# Design review: a minibinder for a DUF4286 family protein

The target is a DUF4286 family protein from Sphingobacteriaceae.

Target sequence: MILYNVTIILENEIQIEWLNWMQREQIPAIMGTDCFISSRLLKVVDSPNEGVTYCVQFISDSIQKLNEFKEKHEGLLNANTPIEFNNKVVIFPTVMEFIDNQ

Starting binder sequence: SESMASIKTKARLLKAGINPFRRRIEKEGLENDPEAMDYLEDLEDLHDELVDVVDAGDDTDRGTELIDQIKDIYSVVLFQYLL

Folding the sequences together gives this model.
């Protein structure tokens, strides 16, 4: 299985609105592409700086499904973002493979 | 294409990401890890140049390019050291 991990650093002032949008709109839209089987939203604890850090993790059955997302749907990561957030957020996508026995 | 105002805000957010990496190196005694120190040096050098571009106020293409380079390196740092 493949983990598509998106780390997000954002300004404090948009945190509540961004969380609401992420959970209500962005995560459902990405899951609606059928490229991922599950998602998780995590807040990074012990961030000693002024920004707030979150991770959104999407799990895919295969590298082929992740590649389909990247080819056909990756624009959703930016295009759905409300304009008031665009210059207040930086994102860091990372692809990982699960090594553990299930 | 990004505006200079957007580039300036992203520069601030990237610094907020880089500073925890420096603190992690200090807290865990990674000053003897040449890979960690090379990443930190690259991030800080690129960020210093990004600050210079923001201060000059007219080369948004270079600012965008620097942001992308910092993001590429920081993605590795996140996985190896912070997450």
């Amino acid at each position: 299985m493949i983990l598509y991990n998106v780390t997000i650093i954002l300004e404090n002032e948009i945190q509540i609105e961004w969380l609401n949008w992420m959970q209500r709109e962005q995560i459902p839209a990405i899951m609606g592409t059928d490229c991922f089987i599950s998602s998780r939203l995590l807040k990074v604890v012990d961030s000693p700086n002024e920004g707030v850090t979150y991770c959104v993790q999407f799990i895919s059955d295969s590298i082929q499904k992740l590649n389909e997302f990247k080819e056909k749907h990756e624009g959703l990561l930016n295009a759905n973002t409300p304009i008031e957030f665009n210059n207040k957020v930086v994102i860091f996508p990372t692809v990982m493979e699960f090594i553990d026995n299930q | 294409s990004e505006s200079m105002a957007s580039i300036k805000t992203k520069a601030r957010l990237l610094k907020a990401g880089i500073n925890p990496f420096r603190r992690r190196i200090e807290k865990e005694g990674l000053e003897n890890d040449p890979e960690a120190m090379d990443y930190l040096e690259d991030l800080e050098d690129l960020h210093d140049e990004l600050v210079d571009v923001v201060d000059a106020g007219d080369d948004t293409d270079r600012g965008t390019e620097l942001i992308d380079q910092i993001k590429d390196i920081y993605s590795v740092v996140l996985f190896q050291y912070l997450l």

All structures and outcomes here are computational predictions, and none has been measured.

## 1. K71→A

Given K71→A in binder helix 3, the model expects greatly improved binding. Lysine lies against target V90 and F92, while alanine touches only F92. The pose shifts: binder S75 gains a hydrogen bond to target T94 and F79 reaches target L3, though L14 and L78 leave F92. Removing a long, charged side chain from this hydrophobic patch may let the helix settle better. This candidate becomes the parent, the best design so far and the basis for further substitutions.

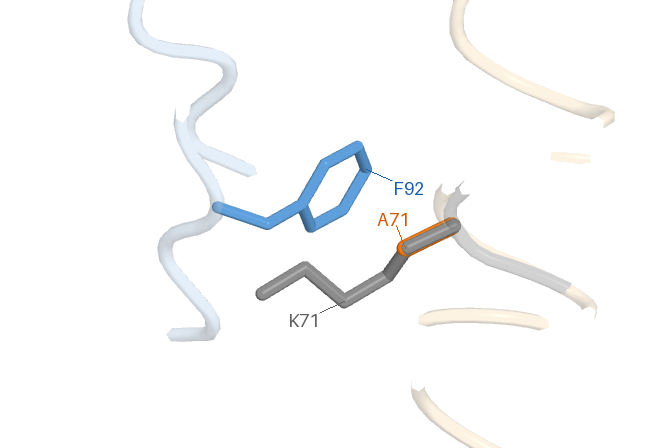
K71→A beside target F92, with the old binder laid onto the new pose, the old side chain gray, the new one orange and target residues blue. Each close-up shows one of several predicted models, with close polar atoms joined by dashes; a bond that most other predictions lack is treated as absent in the text.

## 2. G17→Y and N19→R

Modelled with the target, the G17→Y, N19→R candidate appears to bind far more weakly. In the parent's helix 1, G17 just grazes target I9 and T53, and N19 hydrogen-bonds to target E50. The candidate has no reliable pose, so its contacts offer no explanation. Tyrosine may not fit the space glycine occupies, but arginine could also be responsible. The parent stays.

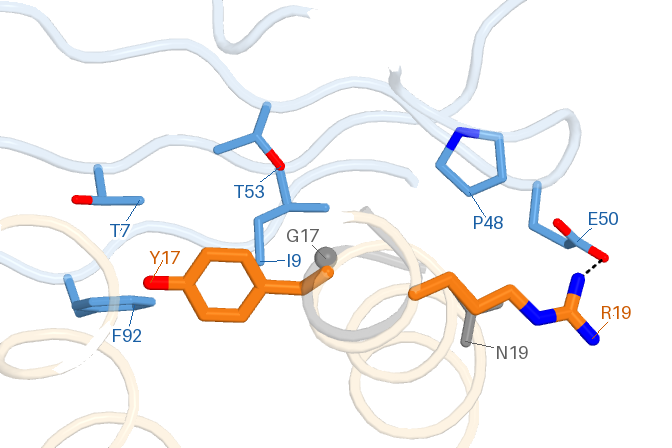
G17→Y and N19→R near target I9, E50 and T53.

## 3. S75→D

Predicted affinity with S75→D falls far below the parent's. The helix 3 serine rests on target T94 and hydrogen-bonds to it, whereas with aspartate the model finds no convincing complex. A plausible cause is the cost of burying a negative charge against the target's strands. Serine is retained.

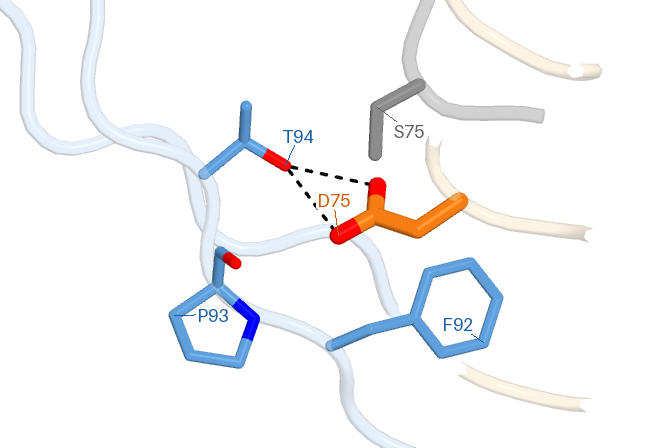
S75→D near target F92, P93 and T94.

## 4. R12→K and L13→V

With R12→K and L13→V in helix 1, expected binding is greatly diminished. Lysine preserves the salt bridge to target E11. Valine keeps leucine's contacts with target K88, V89 and V90, but trades L10 and E11 for I9. The shorter side chain may fill this site poorly, although neither substitution is tested alone. New contacts from binder Y74 to target T7, I9 and T53 do not compensate, and the pair is dropped.

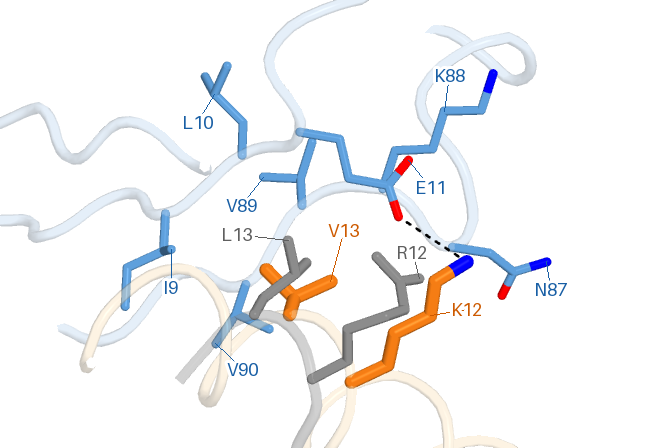
R12→K and L13→V among target I9, L10, E11 and K88 to V90.

## 5. A16→I and S75→T

The A16→I, S75→T candidate looks like a stronger binder in the model. On helix 1, alanine meets only target E50, while isoleucine also reaches I9 and G51. On helix 3, threonine stays against target T94 without serine's hydrogen bond. Binder Y74 picks up target T7 and I9, and L13 loses L10. Fuller nonpolar packing at position 16 is a plausible source of the gain, but the substitutions share the credit. Both enter the parent.

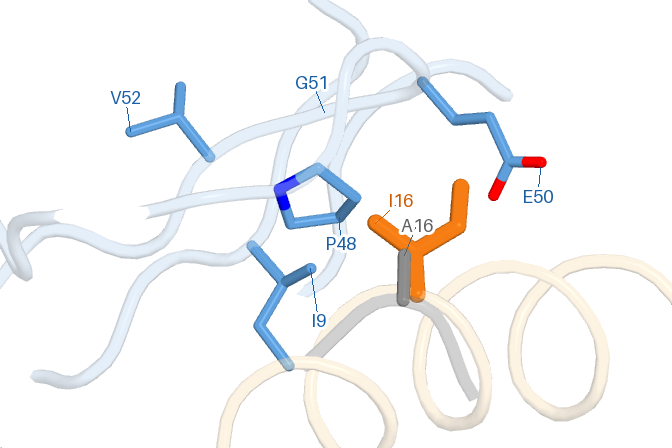
A16→I beside target I9, E50 and G51.

## 6. R12→Q and L14→F

For R12→Q with L14→F, computed affinity declines from the parent's. Both sit in helix 1. Arginine forms a salt bridge with target E11 and a hydrogen bond to the N87 backbone, but neutral glutamine holds no steady contact. Phenylalanine packs against target I9 and F92, which leucine only brushes, while binder I16 loses I9. The lost polar contacts may outweigh the added packing. Neither substitution is kept.

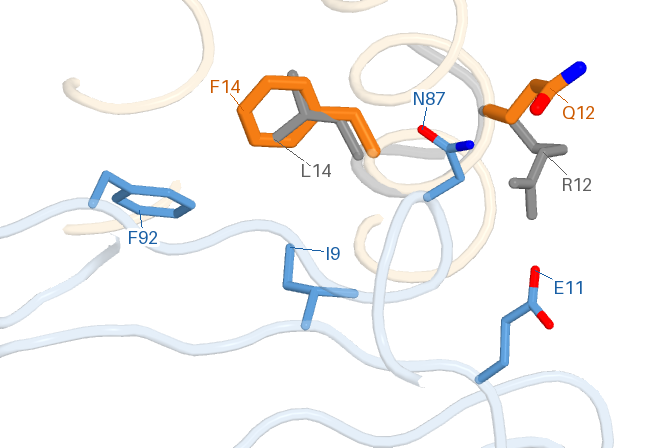
R12→Q and L14→F near target I9, E11, N87 and F92.

## 7. I16→A and A71→K

Given the reversions I16→A and A71→K, the model expects diminished binding. Alanine at 16 keeps target E50 but gives up I9 and G51. Position 71 touches target F92 with either side chain. The result agrees with the earlier gains, though it cannot apportion the loss between the two positions. The parent keeps I16 and A71.

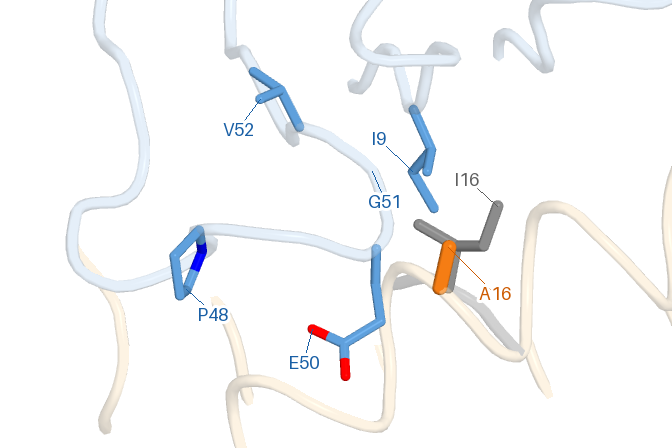
I16→A beside target I9, E50 and G51.

## 8. F79→V and L83→M

In the modelled complex, the F79→V, L83→M candidate seems a weaker binder. Late in helix 3, phenylalanine spans target L3, N5 and M96, whereas valine reaches only M96. In the terminal loop, methionine keeps leucine's contacts with target L42 and C55 and adds V44. That extra reach probably cannot replace the ring's coverage of the strands. The parent is unchanged.

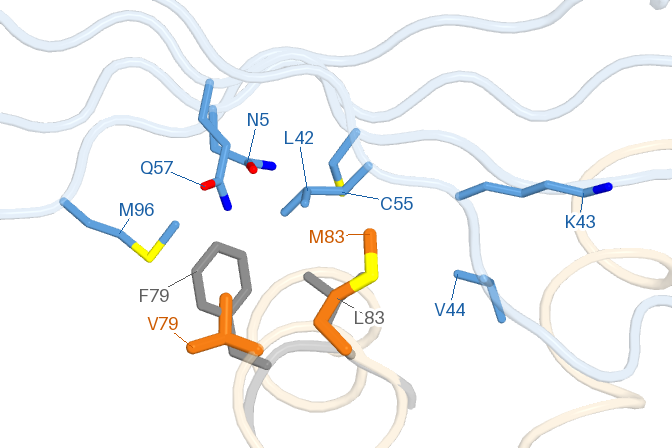
F79→V and L83→M near target N5, L42, V44, C55 and M96.

## 9. T9→A and P20→E

Predicted affinity with T9→A and P20→E, both in helix 1, rises far above the parent's. Position 9 stays against target N87. Proline at 20 touches only target P48, while glutamate extends across V44, S47, P48, V52 and T53, hydrogen-bonding to S47 and to T53's side chain and backbone. Binder R23 also engages target S47 and the D46 backbone.

The contact changes centre on position 20, and removing proline may also relieve helix strain, but a contribution from T9→A cannot be excluded. This candidate becomes the parent.

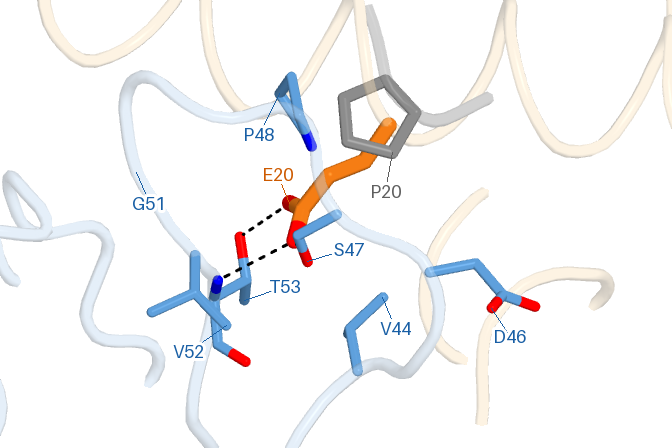
P20→E among target V44, S47, P48, V52 and T53.

## 10. L14→Y and E20→K

With L14→Y and E20→K, the model expects greatly diminished binding. Tyrosine adds target V90 to leucine's F92 contact. Lysine abandons glutamate's site, forming a salt bridge with target D46 and contacting E50 and G51, with a hydrogen bond to the G51 backbone. Binder I16 loses target I9 and G51, and L13 loses L10. Either substitution could be unsettling helix 1, and the new salt bridge does not rescue it. The parent stands.

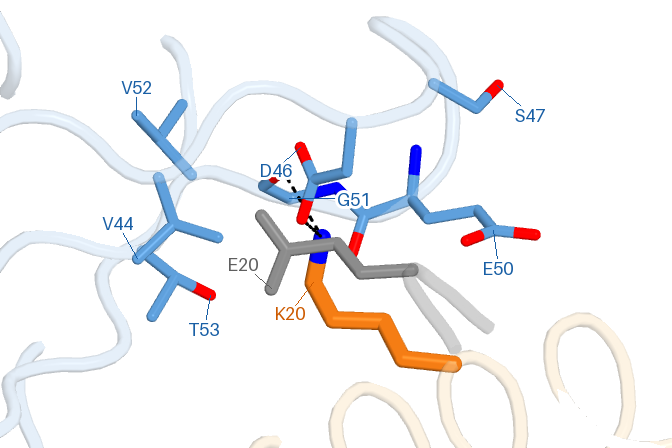
E20→K near target D46, S47, E50, G51 and T53.

## 11. L13→Y and R24→I

The L13→Y, R24→I candidate is modelled as a far weaker binder. Tyrosine retains leucine's partners, adds target I9 and E11, and hydrogen-bonds to E11. Further along helix 1, isoleucine loses arginine's hydrogen bond to the target V45 backbone and finds no lasting replacement. Binder R12 also loses its bond to the target N87 backbone. Crowding at 13, the missing arginine or both may explain the decline. Neither is carried forward.

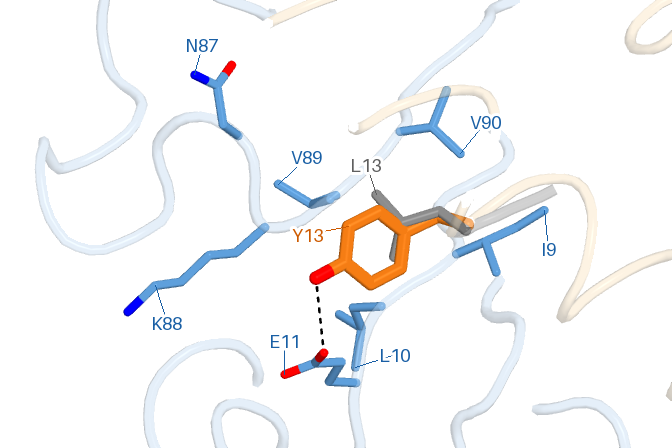
L13→Y among target I9, L10, E11 and K88 to V90.

## 12. I16→Q and R24→E

For I16→Q with R24→E, computed affinity drops sharply. Glutamine merely skims target I9, L10 and E11, leaving isoleucine's packing site. Glutamate at 24 loses the bond to the target V45 backbone and may be repelled by nearby D46. Binder E20 and R23 also lose some of their hold on that region. The parent remains.

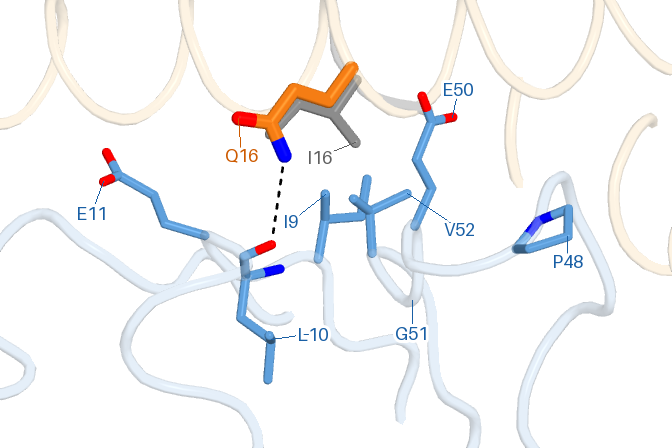
I16→Q near target I9, L10, E11, E50 and G51.

## 13. I16→Q and E20→L

Given I16→Q and E20→L, expected binding is diminished. This time glutamine lies against target E50 and hydrogen-bonds to its backbone, but again lacks isoleucine's packing on I9 and G51. Leucine touches only target V44. Binder R23 exchanges target D46 and S47 for a salt bridge with E50. Both I16→Q candidates fare poorly, suggesting a preference for nonpolar bulk at 16, though each carries another substitution. The pair is set aside.

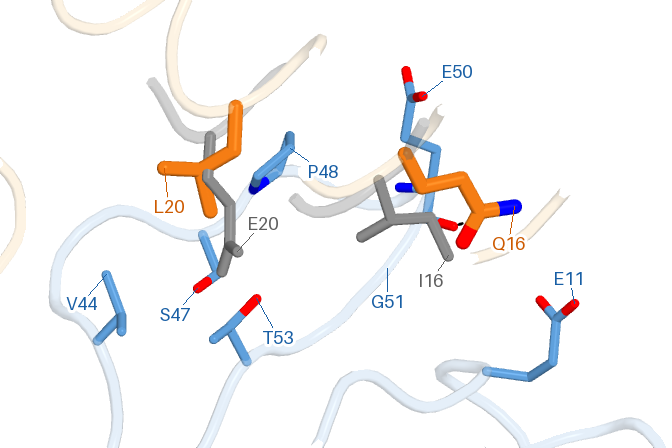
I16→Q and E20→L near target V44, S47, E50 and G51.

## 14. E20→R and R23→Y

Modelled in complex, the E20→R, R23→Y candidate appears to bind more weakly. Arginine at 20 leaves target T53 and hydrogen-bonds to the backbone of V45 and D46. Tyrosine scarcely reaches D46, giving up R23's backbone bond there and its packing on S47 and P48. Binder R24 and K27 lose contacts with the same loop, so the new arginine may be displacing useful neighbours. The parent is retained.

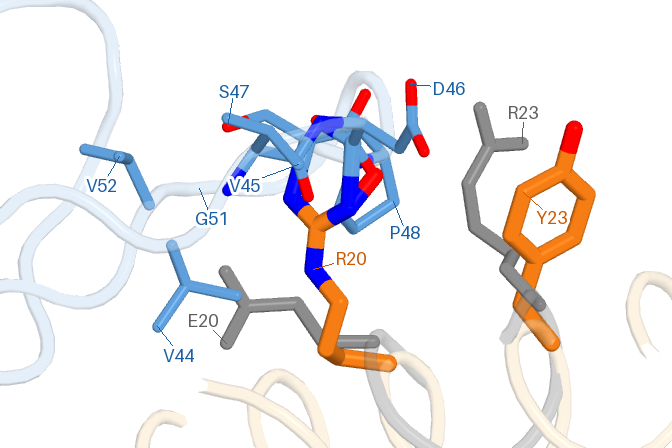
E20→R and R23→Y along the target loop from V44 to P48.

## 15. E20→H

Predicted affinity with E20→H is about level with the parent's. Histidine stays against target V44, S47 and P48, but replaces glutamate's hydrogen bonds to S47 and T53 with bonds to the V45 and D46 backbone. The loop apparently accepts more than one polar arrangement. The parent keeps E20.

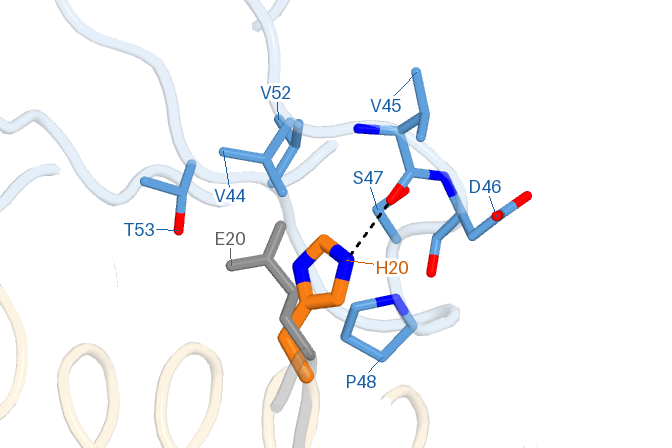
E20→H among target V44 to P48 and T53.

## 16. T75→H

With T75→H, the model expects essentially unaltered binding. Histidine keeps threonine's contact with target T94, packs against F92, and hydrogen-bonds to T7 and the F92 backbone. Binder Y74 loses F92, which may offset those additions. Since a larger residue fits here, aspartate's earlier result more likely reflects charge than size. T75 stays.

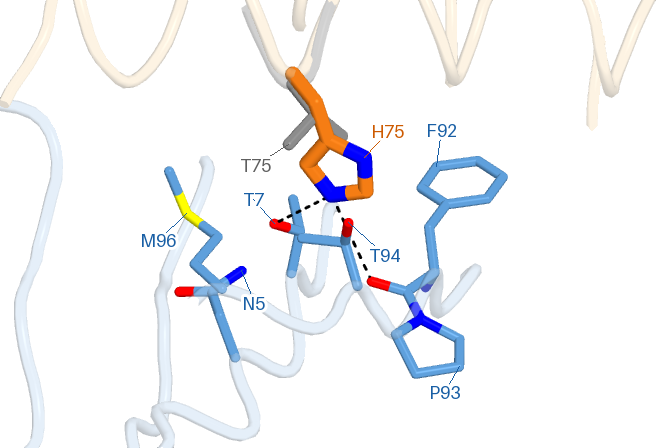
T75→H beside target T7, F92 and T94.

## 17. L13→F and A71→I

The L13→F, A71→I candidate seems a far weaker binder in the model. No dependable pose emerges to compare with the parent, where L13 nestles among target L10, K88, V89 and V90, and A71 touches F92. Both substitutions add bulk where earlier candidates hint at limited room, so either could obstruct docking. Both are discarded.

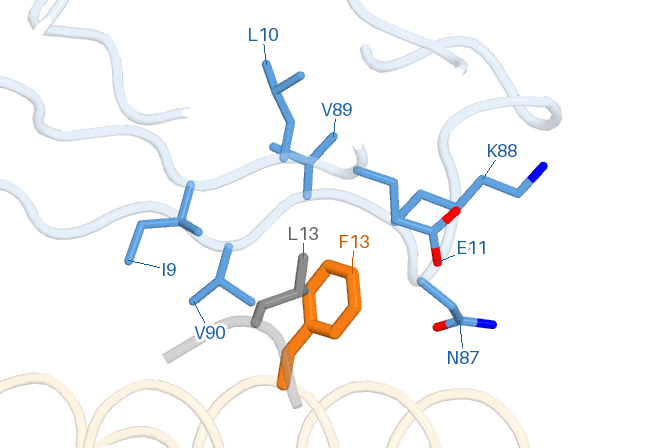
L13→F near target L10, K88, V89 and V90.

## 18. E20→I

For E20→I, computed affinity shows little departure from the parent's. Isoleucine packs against target P48 and V52 and makes none of glutamate's hydrogen bonds. Those bonds therefore appear dispensable, perhaps because the cost of stripping water from a carboxylate offsets them. The gain in candidate 9 may owe more to replacing proline, or to T9→A, than to glutamate itself. E20 remains.

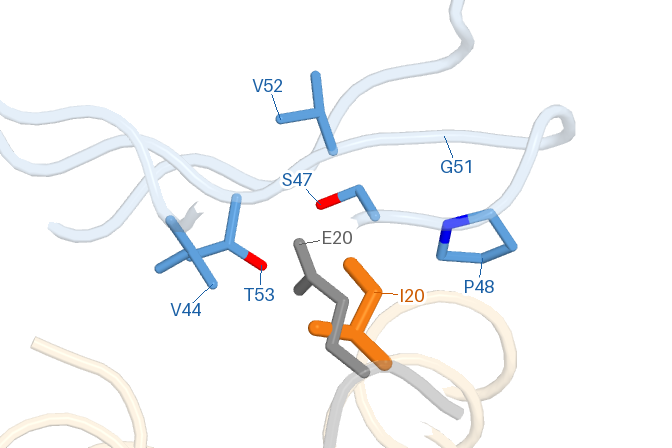
E20→I near target P48, V52 and T53.

## 19. F79→Y

Given F79→Y, expected binding is about the same. Tyrosine preserves the ring's contacts with target L3, N5 and M96, adds C55, and hydrogen-bonds to N5 and Q57. The hydroxyl finds partners, but these may only repay its lost contact with water. The parent keeps F79.

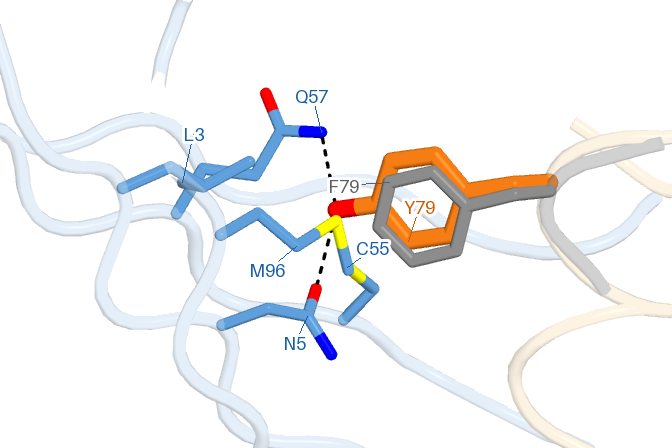
F79→Y among target L3, N5, C55, Q57 and M96.

## The final design

Candidate 9 is the best overall, carrying T9→A, A16→I, P20→E, K71→A and S75→T. Its interface is confidently modelled, and it is predicted to bind far better than the starting design.

Final binder sequence: SESMASIKAKARLLKIGINEFRRRIEKEGLENDPEAMDYLEDLEDLHDELVDVVDAGDDTDRGTELIDQIADIYTVVLFQYLL

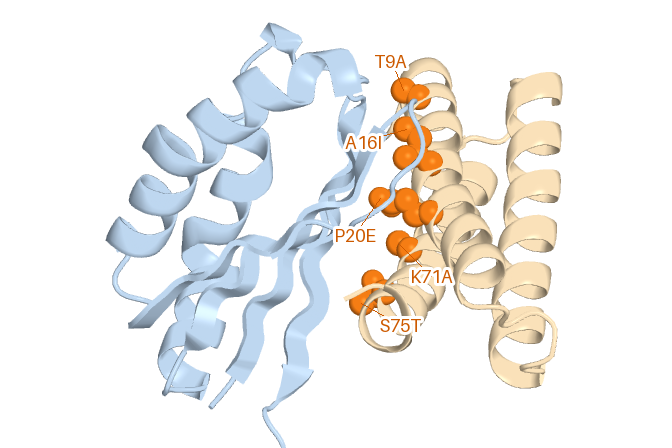
The whole final complex, with the target pale blue, the binder pale orange and side chains that differ from the start as orange spheres.

## What this target wants

The predictions favor two helices packed closely against the target's strands. On binder helix 3, they favor alanine at 71 beside target F92, the only substitution to give a gain alone. Position 75, over target T94, accepts serine, threonine or histidine, while aspartate is best avoided. Phenylalanine or tyrosine at 79 covers target L3, N5 and M96, and binder Y74, L78, L82 and L83 complete the packing.

On helix 1, the evidence comes mostly from paired substitutions. It favors leucine at 13 against target L10 and K88 to V90, isoleucine at 16 against I9, E50 and G51, and arginine at 12 beside E11. Binder R23, R24 and K27 hold the target loop around V45 and D46. Glutamate, histidine and isoleucine serve about equally at 20, and the best design has alanine at 9.

Treat with caution added bulk at 14, 17 or 71, valine or aromatics at 13, glutamine at 16, valine at 79, proline, lysine, arginine or leucine at 20, and any replacement of the arginines at 12, 23 and 24. Extra hydrogen bonds alone bring no predicted gain in these candidates, so close fit appears the better guide.